Scientist: The target is the ribosomal silencing factor RsfS from Anaplasmataceae: MNLSKSKKPFSSPEELKELIVFILDKHKANNIVTINISNKSNLAEHLIIASGESSYHVKSLAERIRKEIKPHKKLSIEGLKDGNWVVINCYNILIHIFRPEVREYYQLENLWNSQVHEENEKL

The starting minibinder is: MEEEEEGLSEANEAIVAAAKKEFKKLRTLKAKKAFITKFLKKHPQFQSNPARFIKVIDLIDYDPKRSPKQLEQYKKVFLDFVKAYMAQ

The predicted pose of the binder on its target:
Amino acid sequence: MNLSKSKKPFSSPEELKELIVFILDKHKANNIVTINISNKSNLAEHLIIASGESSYHVKSLAERIRKEIKPHKKLSIEGLKDGNWVVINCYNILIHIFRPEVREYYQLENLWNSQVHEENEKL
Amino acid sequence: MEEEEEGLSEANEAIVAAAKKEFKKLRTLKAKKAFITKFLKKHPQFQSNPARFIKVIDLIDYDPKRSPKQLEQYKKVFLDFVKAYMAQ
């Protein structure tokens, strides 16, 4: 795929969200969930929540997102060193990549009492 | 600049470490909440973006030696601050 030559990878916040979900799925993140919080927050429109199988996998997922997005948009990344819970902010999208036990402990999805979107293109 | 992209500067790491040390001495949820509120007002750089805010509060609040009961109580403090920040 000639992304750098033929087209921009995204032109809208929705397309950026879709690209990030694609990257996570491509690199085998588990339990990818998206939540639209635009009616509850002025700081982010979309939350993306996913699990990695290990600290290495969590770090790798974060690095894949950074590599793909950084040429086009500014990123903020925190928690990369430990790989237990990495948070990435890009534009109006907030991305959480967890080890499974950390995700289960916080259950961050429940904070919003919002609808949960699972990526289910395979259905 | 580097602080906006990844991680904390050495100066900011020292601020957070000192805050964590003081935070651990506090004995009530009310005192812990008041401390974080005052800390954030004194150090506005930690509210520059959602990722920074969330991880700084996590760094200050995290204590691996907590009992299961304490973990549940302090999880609530953390989540309340995250929810309030994101709802702005």
């Amino acid at each position: 795929m000639n992304l750098s030559k033929s087209k921009k990878p995204f032109s809208s916040p929705e397309e950026l969200k879709e690209l990030i979900v694609f990257i996570l799925d491509k690199h085998k993140a588990n339990n990818i969930v998206t939540i639209n919080i635009s009616n509850k927050s002025n700081l982010a429109e979309h939350l993306i929540i996913a699990s990695g199988e290990s600290s290495y996998h969590v770090k790798s997922l974060a690095e894949r997102i950074r590599k793909e997005i950084k040429p086009h948009k500014k990123l903020s990344i925190e928690g990369l060193k430990d790989g237990n819970w990495v948070v990435i902010n890009c534009y109006n999208i907030l991305i959480h990549i967890f080890r499974p036990e950390v995700r289960e402990y916080y259950q961050l999805e429940n904070l919003w009492n919002s609808q949960v979107h699972e990526e289910n293109e395979k259905l | 600049m580097e602080e906006e992209e990844e991680g904390l500067s050495e100066a900011n790491e020292a601020i957070v470490a000192a805050a964590k040390k003081e935070f651990k001495k506090l004995r009530t949820l009310k005192a812990k909440k008041a401390f974080i509120t005052k800390f954030l007002k004194k150090h506005p750089q930690f509210q520059s973006n959602p990722a920074r805010f969330i991880k700084v509060i996590d760094l200050i609040d995290y204590d691996p030696k907590r009992s299961p009961k304490q973990l549940e109580q302090y999880k609530k403090v953390f989540l309340d601050f995250v929810k309030a920040y994101m709802a702005q």

Colleague: Every structure here is a computed model, and every binding outcome is a prediction rather than a measurement.

Scientist: Suppose E5→L and A51→K go into the binder. What happens to binding?

Colleague: It probably weakens greatly. Originally, the binder's E5 backbone hydrogen-bonds to target I77, and A51, in helix 4, rests against target V87. The candidate cannot be placed reliably. Lysine may be too large and charged for that nonpolar contact, though neither substitution is isolated.

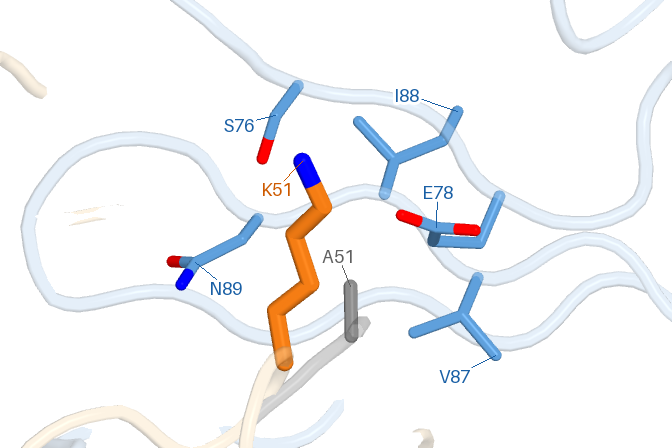
A51→K, old side chain gray and new orange, with target S76, E78, V87, I88 and N89 in blue. Dashes in these pictures mark polar contacts in a single prediction; the text goes by what most predictions agree on, which may be fewer bonds.

Scientist: What would you expect from N49→Y, R52→L and L71→K?

Colleague: Expect much weaker binding. N49 hydrogen-bonds to target S76, R52 forms a salt bridge with target E78, and L71 lies against target Y105. The new arrangement is uncertain, but leucine cannot supply that salt bridge.

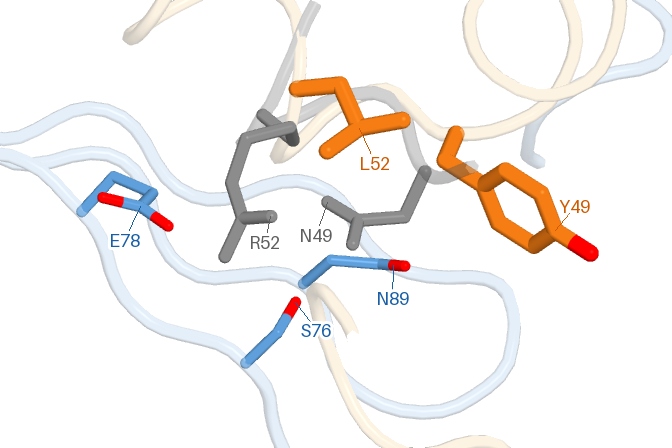
N49→Y and R52→L with target S76, E78 and N89.

Scientist: Is the effect of binder substitutions P50→S, K55→N and R66→A on affinity positive, negative or null?

Colleague: Strongly negative, by prediction. In helix 4, P50 touches target N89 and L94, while K55 meets target E78, V87 and the W85 backbone. Binder R66 has no lasting contact. Without a dependable model, the cause stays unresolved.

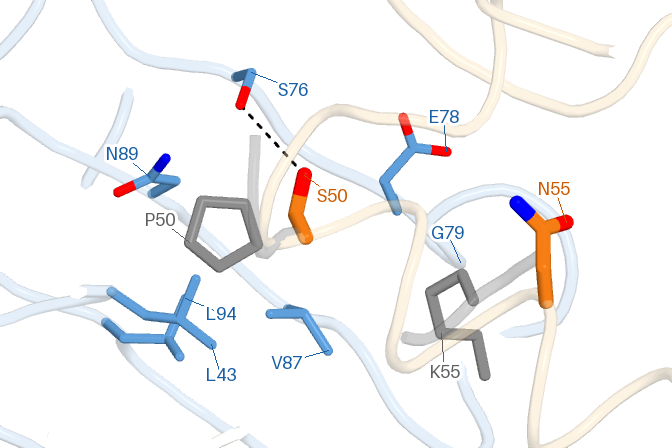
P50→S and K55→N with target L43, E78, V87, N89 and L94.

Scientist: How would K55→Y and L71→F change the interaction?

Colleague: They would likely weaken it severely. Neither new ring holds a target contact, and the binder shifts, also separating its M86 from target L43. Perhaps the extra bulk fits poorly at one or both positions.

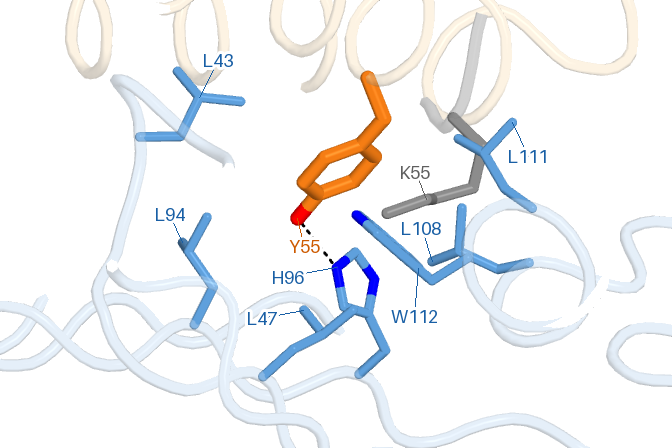
K55→Y, with the old binder overlaid on the new pose, and target L43, L94, H96 and W112.

Scientist: Would K55→E with K83→Y be a step backward?

Colleague: Yes, predicted binding worsens sharply, with no trustworthy placement. K83, in helix 5, normally leans on target L111. Glutamate at 55 might repel target E78, although the tyrosine could also contribute.

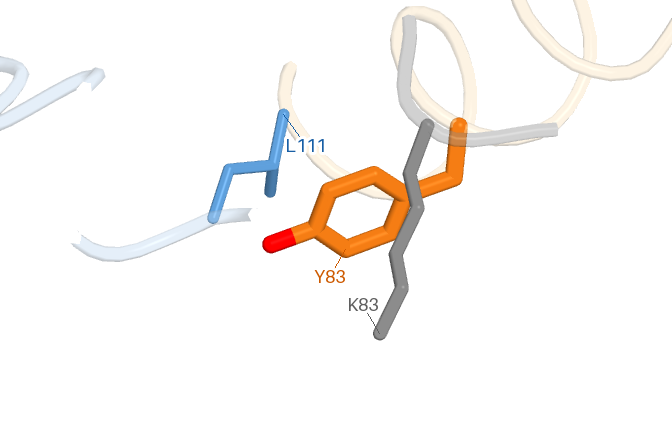
K83→Y, overlaid on the earlier pose, with target L111.

Scientist: Predict the outcome of M1→N on complex formation.

Colleague: It is predicted to be favoured, and this becomes the working design. Neither terminal residue steadily touches the target, so local contacts don't explain the gain. Elsewhere, binder Y62 meets target Y106, while links to target R66 and I77 disappear.

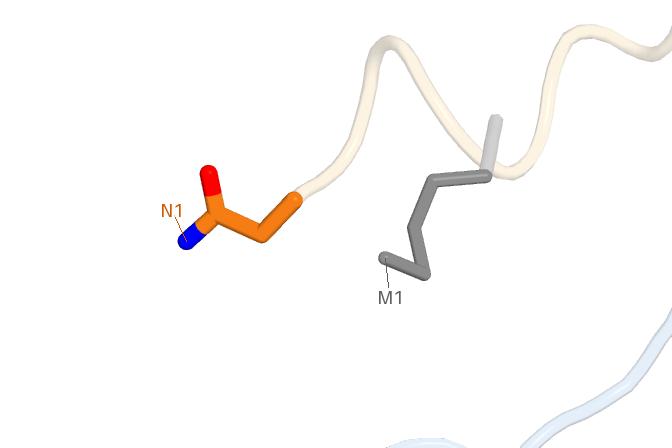
M1→N, with no target residue near enough to draw.

Scientist: Suppose D58→H and Y74→N are added. What happens?

Colleague: Binding likely improves, and both are carried forward. In helix 4, histidine keeps aspartate's contact with target W85 and hydrogen bond to target Y106, and adds packing against Y106. A polar ring plausibly suits this aromatic patch. Position 74 only grazes target Y105 either way, but the credit cannot be divided.

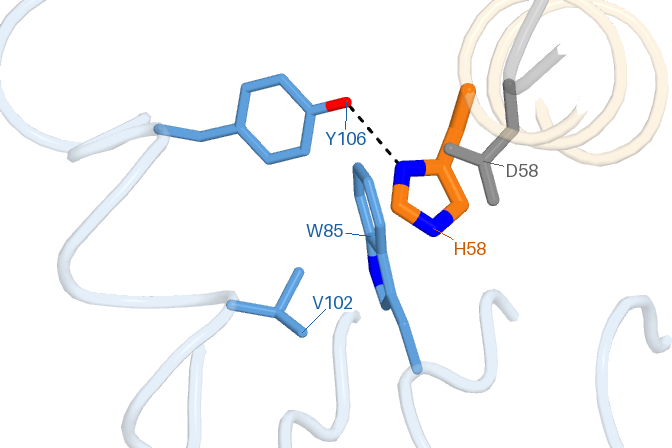
D58→H with target W85, V102 and Y106.

Scientist: What would you expect from E6→V, N49→D and K55→N?

Colleague: Expect stronger binding; all three join the working design. Loop residue N49 by now only brushes target S76, whereas D49 hydrogen-bonds to target S76 and N89. That may outweigh the losses: V6 gives up a salt bridge to target R66, and N55 retains only the packing against target E78. Evidently asparagine at 55 is acceptable in this company.

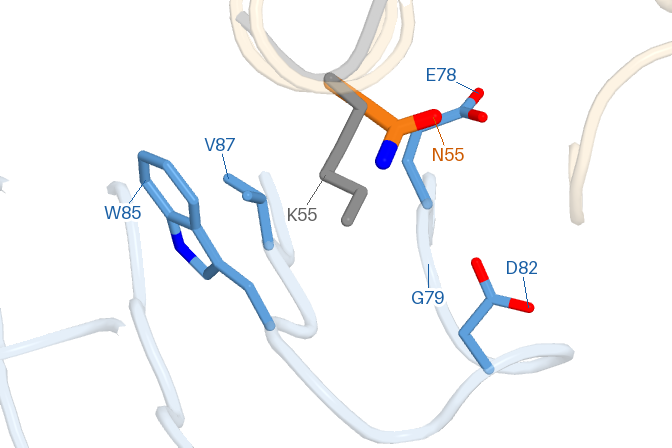
K55→N with target E78, G79, D82, W85 and V87.

Scientist: Is the effect of G7→R with H58→L positive, negative or null?

Colleague: The prediction is strongly negative. R7 loses glycine's backbone hydrogen bond to target I77. L58 still touches target W85 and Y106, now bonding to Y106 through its backbone, but binder D61 loses its bond to that tyrosine. Either a stiffer loop or altered polar contacts could be responsible.

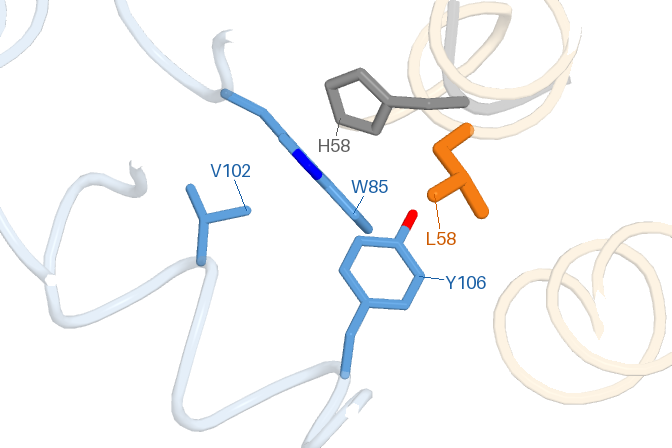
H58→L with target W85, V102 and Y106.

Scientist: How would E4→K and N55→D change the interaction?

Colleague: They would probably weaken it greatly, and the modelled arrangement is unreliable. E4 has no stable partner in the working design, but N55 lies against target E78. As with glutamate there, repulsion between acids is plausible but not isolated.

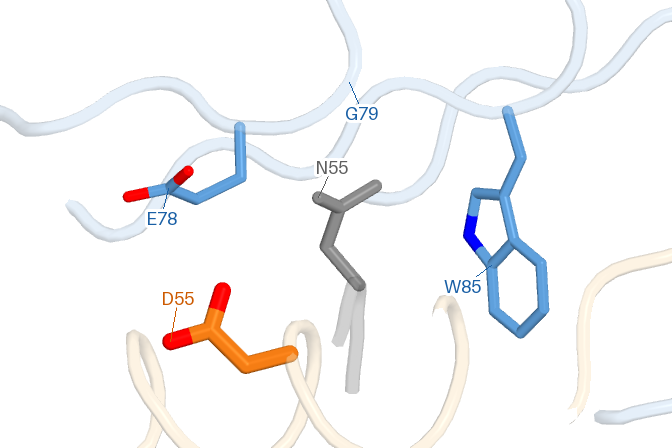
N55→D with target E78, G79 and W85.

Scientist: Would D49→L be a step backward?

Colleague: Yes, a large one for predicted binding. Leucine cannot make aspartate's hydrogen bonds to target S76 and N89, and merely skims N89. Binder D61 also loses its bond to target Y106. This lone substitution suggests that position 49 needs a hydrogen-bonding side chain.

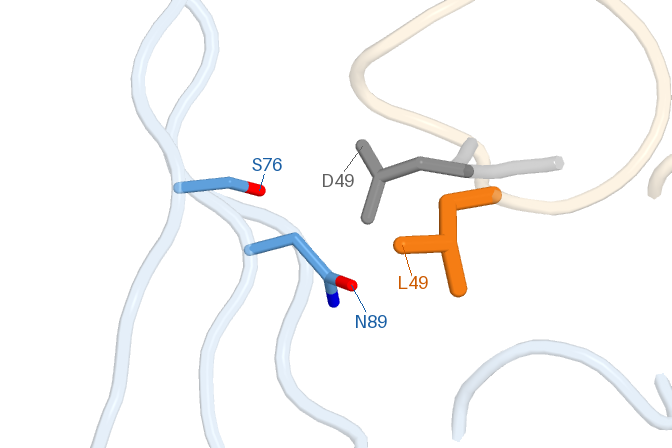
D49→L with target S76 and N89.

Scientist: Predict the outcome of E4→W, K75→M and F78→D.

Colleague: Complex formation is predicted to be heavily disfavoured, with no convincing placement. While E4 is unengaged, K75 in helix 5 meets target Y105 and Y106 and bonds to the Y105 backbone. F78 nestles against target W85 and Y106. Burying an acid there is probably costly, though the other substitutions may matter too.

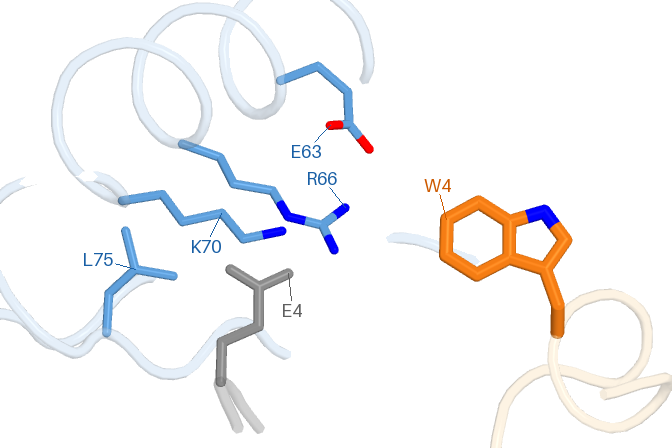
E4→W, overlaid on the earlier pose, with target E63, R66, K70 and L75.

Scientist: Suppose E13→K is introduced. What happens to binding?

Colleague: Probably little, so the working design stays. E13, in helix 1, scarcely reaches target K81. Lysine brings like charges close, apparently at little cost for such a marginal contact.

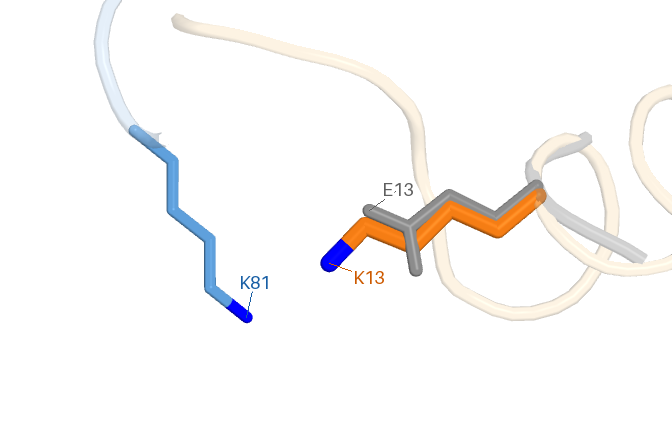
E13→K with target K81.

Scientist: What would you expect from K83→M?

Colleague: Expect roughly unchanged binding, so it is not kept. Methionine preserves the contact with target L111 and also reaches target W112, but the added nonpolar contact brings no clear benefit.

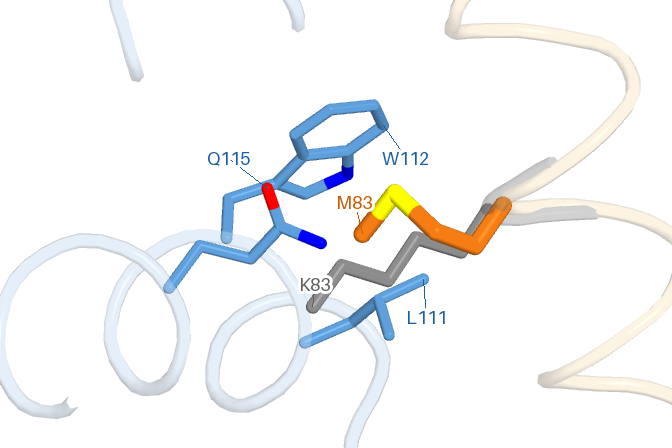
K83→M with target L111, W112 and Q115.

Scientist: Is the effect of F78→I with K83→T positive, negative or null?

Colleague: About null, by prediction, and neither is retained. Isoleucine still covers target W85 and Y106, suggesting that a ring is dispensable. Threonine hardly reaches target L111, though new contacts elsewhere, including a hydrogen bond from binder N55 to target E78, may compensate.

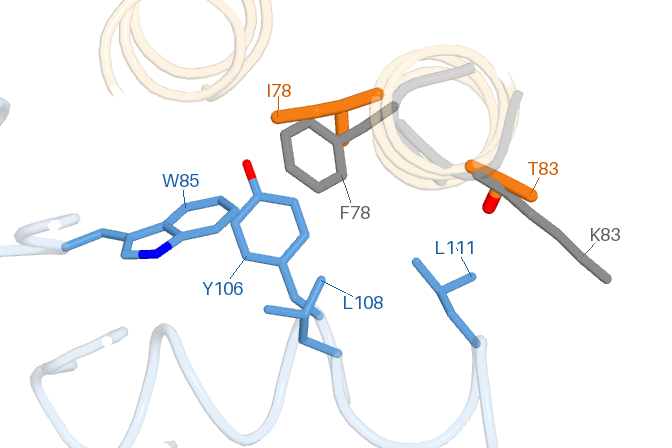
F78→I and K83→T with target W85, Y106, L108 and L111.

Scientist: How would Q88→R change the interaction?

Colleague: It likely wouldn't, so Q88 stays. This terminal glutamine lightly touches target N42 and L43. Arginine bonds to N42 through its backbone, perhaps too loosely at a chain end to matter.

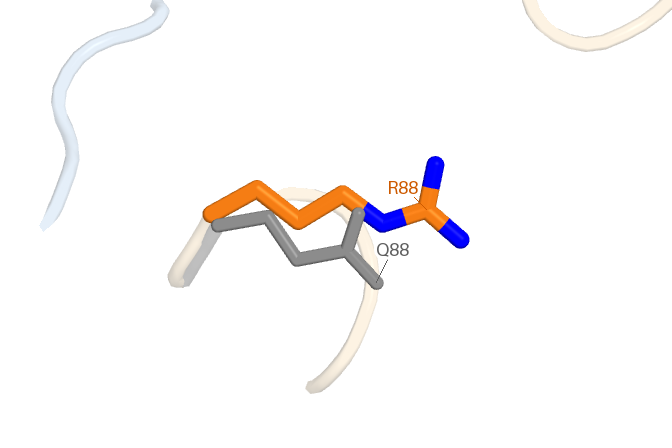
Q88→R, with no target residue near enough to draw.

Scientist: Would F78→M be a step backward?

Colleague: No, predicted binding stands still, and F78 remains. Methionine also lies against target W85 and Y106, again suggesting that nonpolar bulk is enough. Binder L79 gains contact with target L108, while binder K75 loses its bond to the target Y105 backbone.

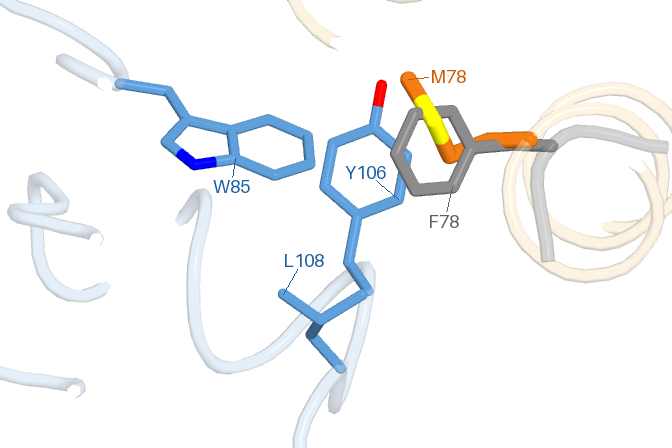
F78→M with target W85, Y106 and L108.

Scientist: Which design is best overall?

Colleague: The working design carrying M1→N, E6→V, N49→D, K55→N, D58→H and Y74→N, predicted to bind far better than the start: NEEEEVGLSEANEAIVAAAKKEFKKLRTLKAKKAFITKFLKKHPQFQSDPARFINVIHLIDYDPKRSPKQLEQNKKVFLDFVKAYMAQ

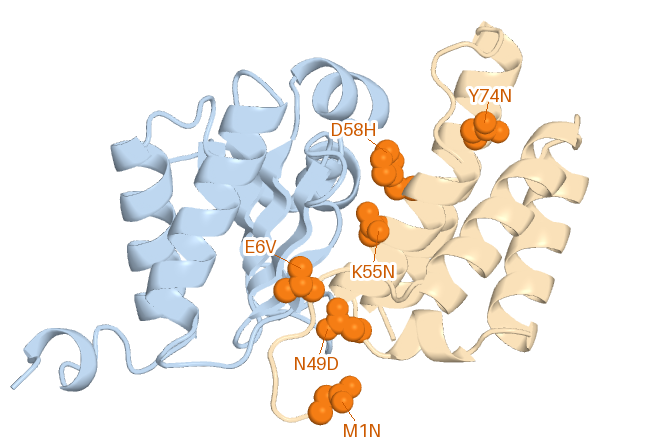
The final complex, target pale blue and binder pale orange, with side chains that differ from the start as orange spheres.

Scientist: What does this target want from a binder?

Colleague: The predictions favour a short hydrogen-bond acceptor, such as aspartate, at binder position 49, facing target S76 and N89. Along helix 4, the best design sets compact P50 and A51 against target L43, L94 and V87, R52 against target E78, and I54 against target W85.

The target's aromatic W85, Y105 and Y106 take both packing and hydrogen bonds, supplied by binder H58, D61, Y62, L71 and K75, alongside a nonpolar residue at 78, where phenylalanine, isoleucine and methionine all serve. Binder L79, Y85 and M86 cover the target's hydrophobic L111, L43 and W112, while positions 13, 83 and 88 allow some variation.

The clearest thing to avoid is leucine at 49. Acids at 55 or 78, lysine at 51 and arginine at 7 also look unfavourable, though that evidence comes only from combined substitutions.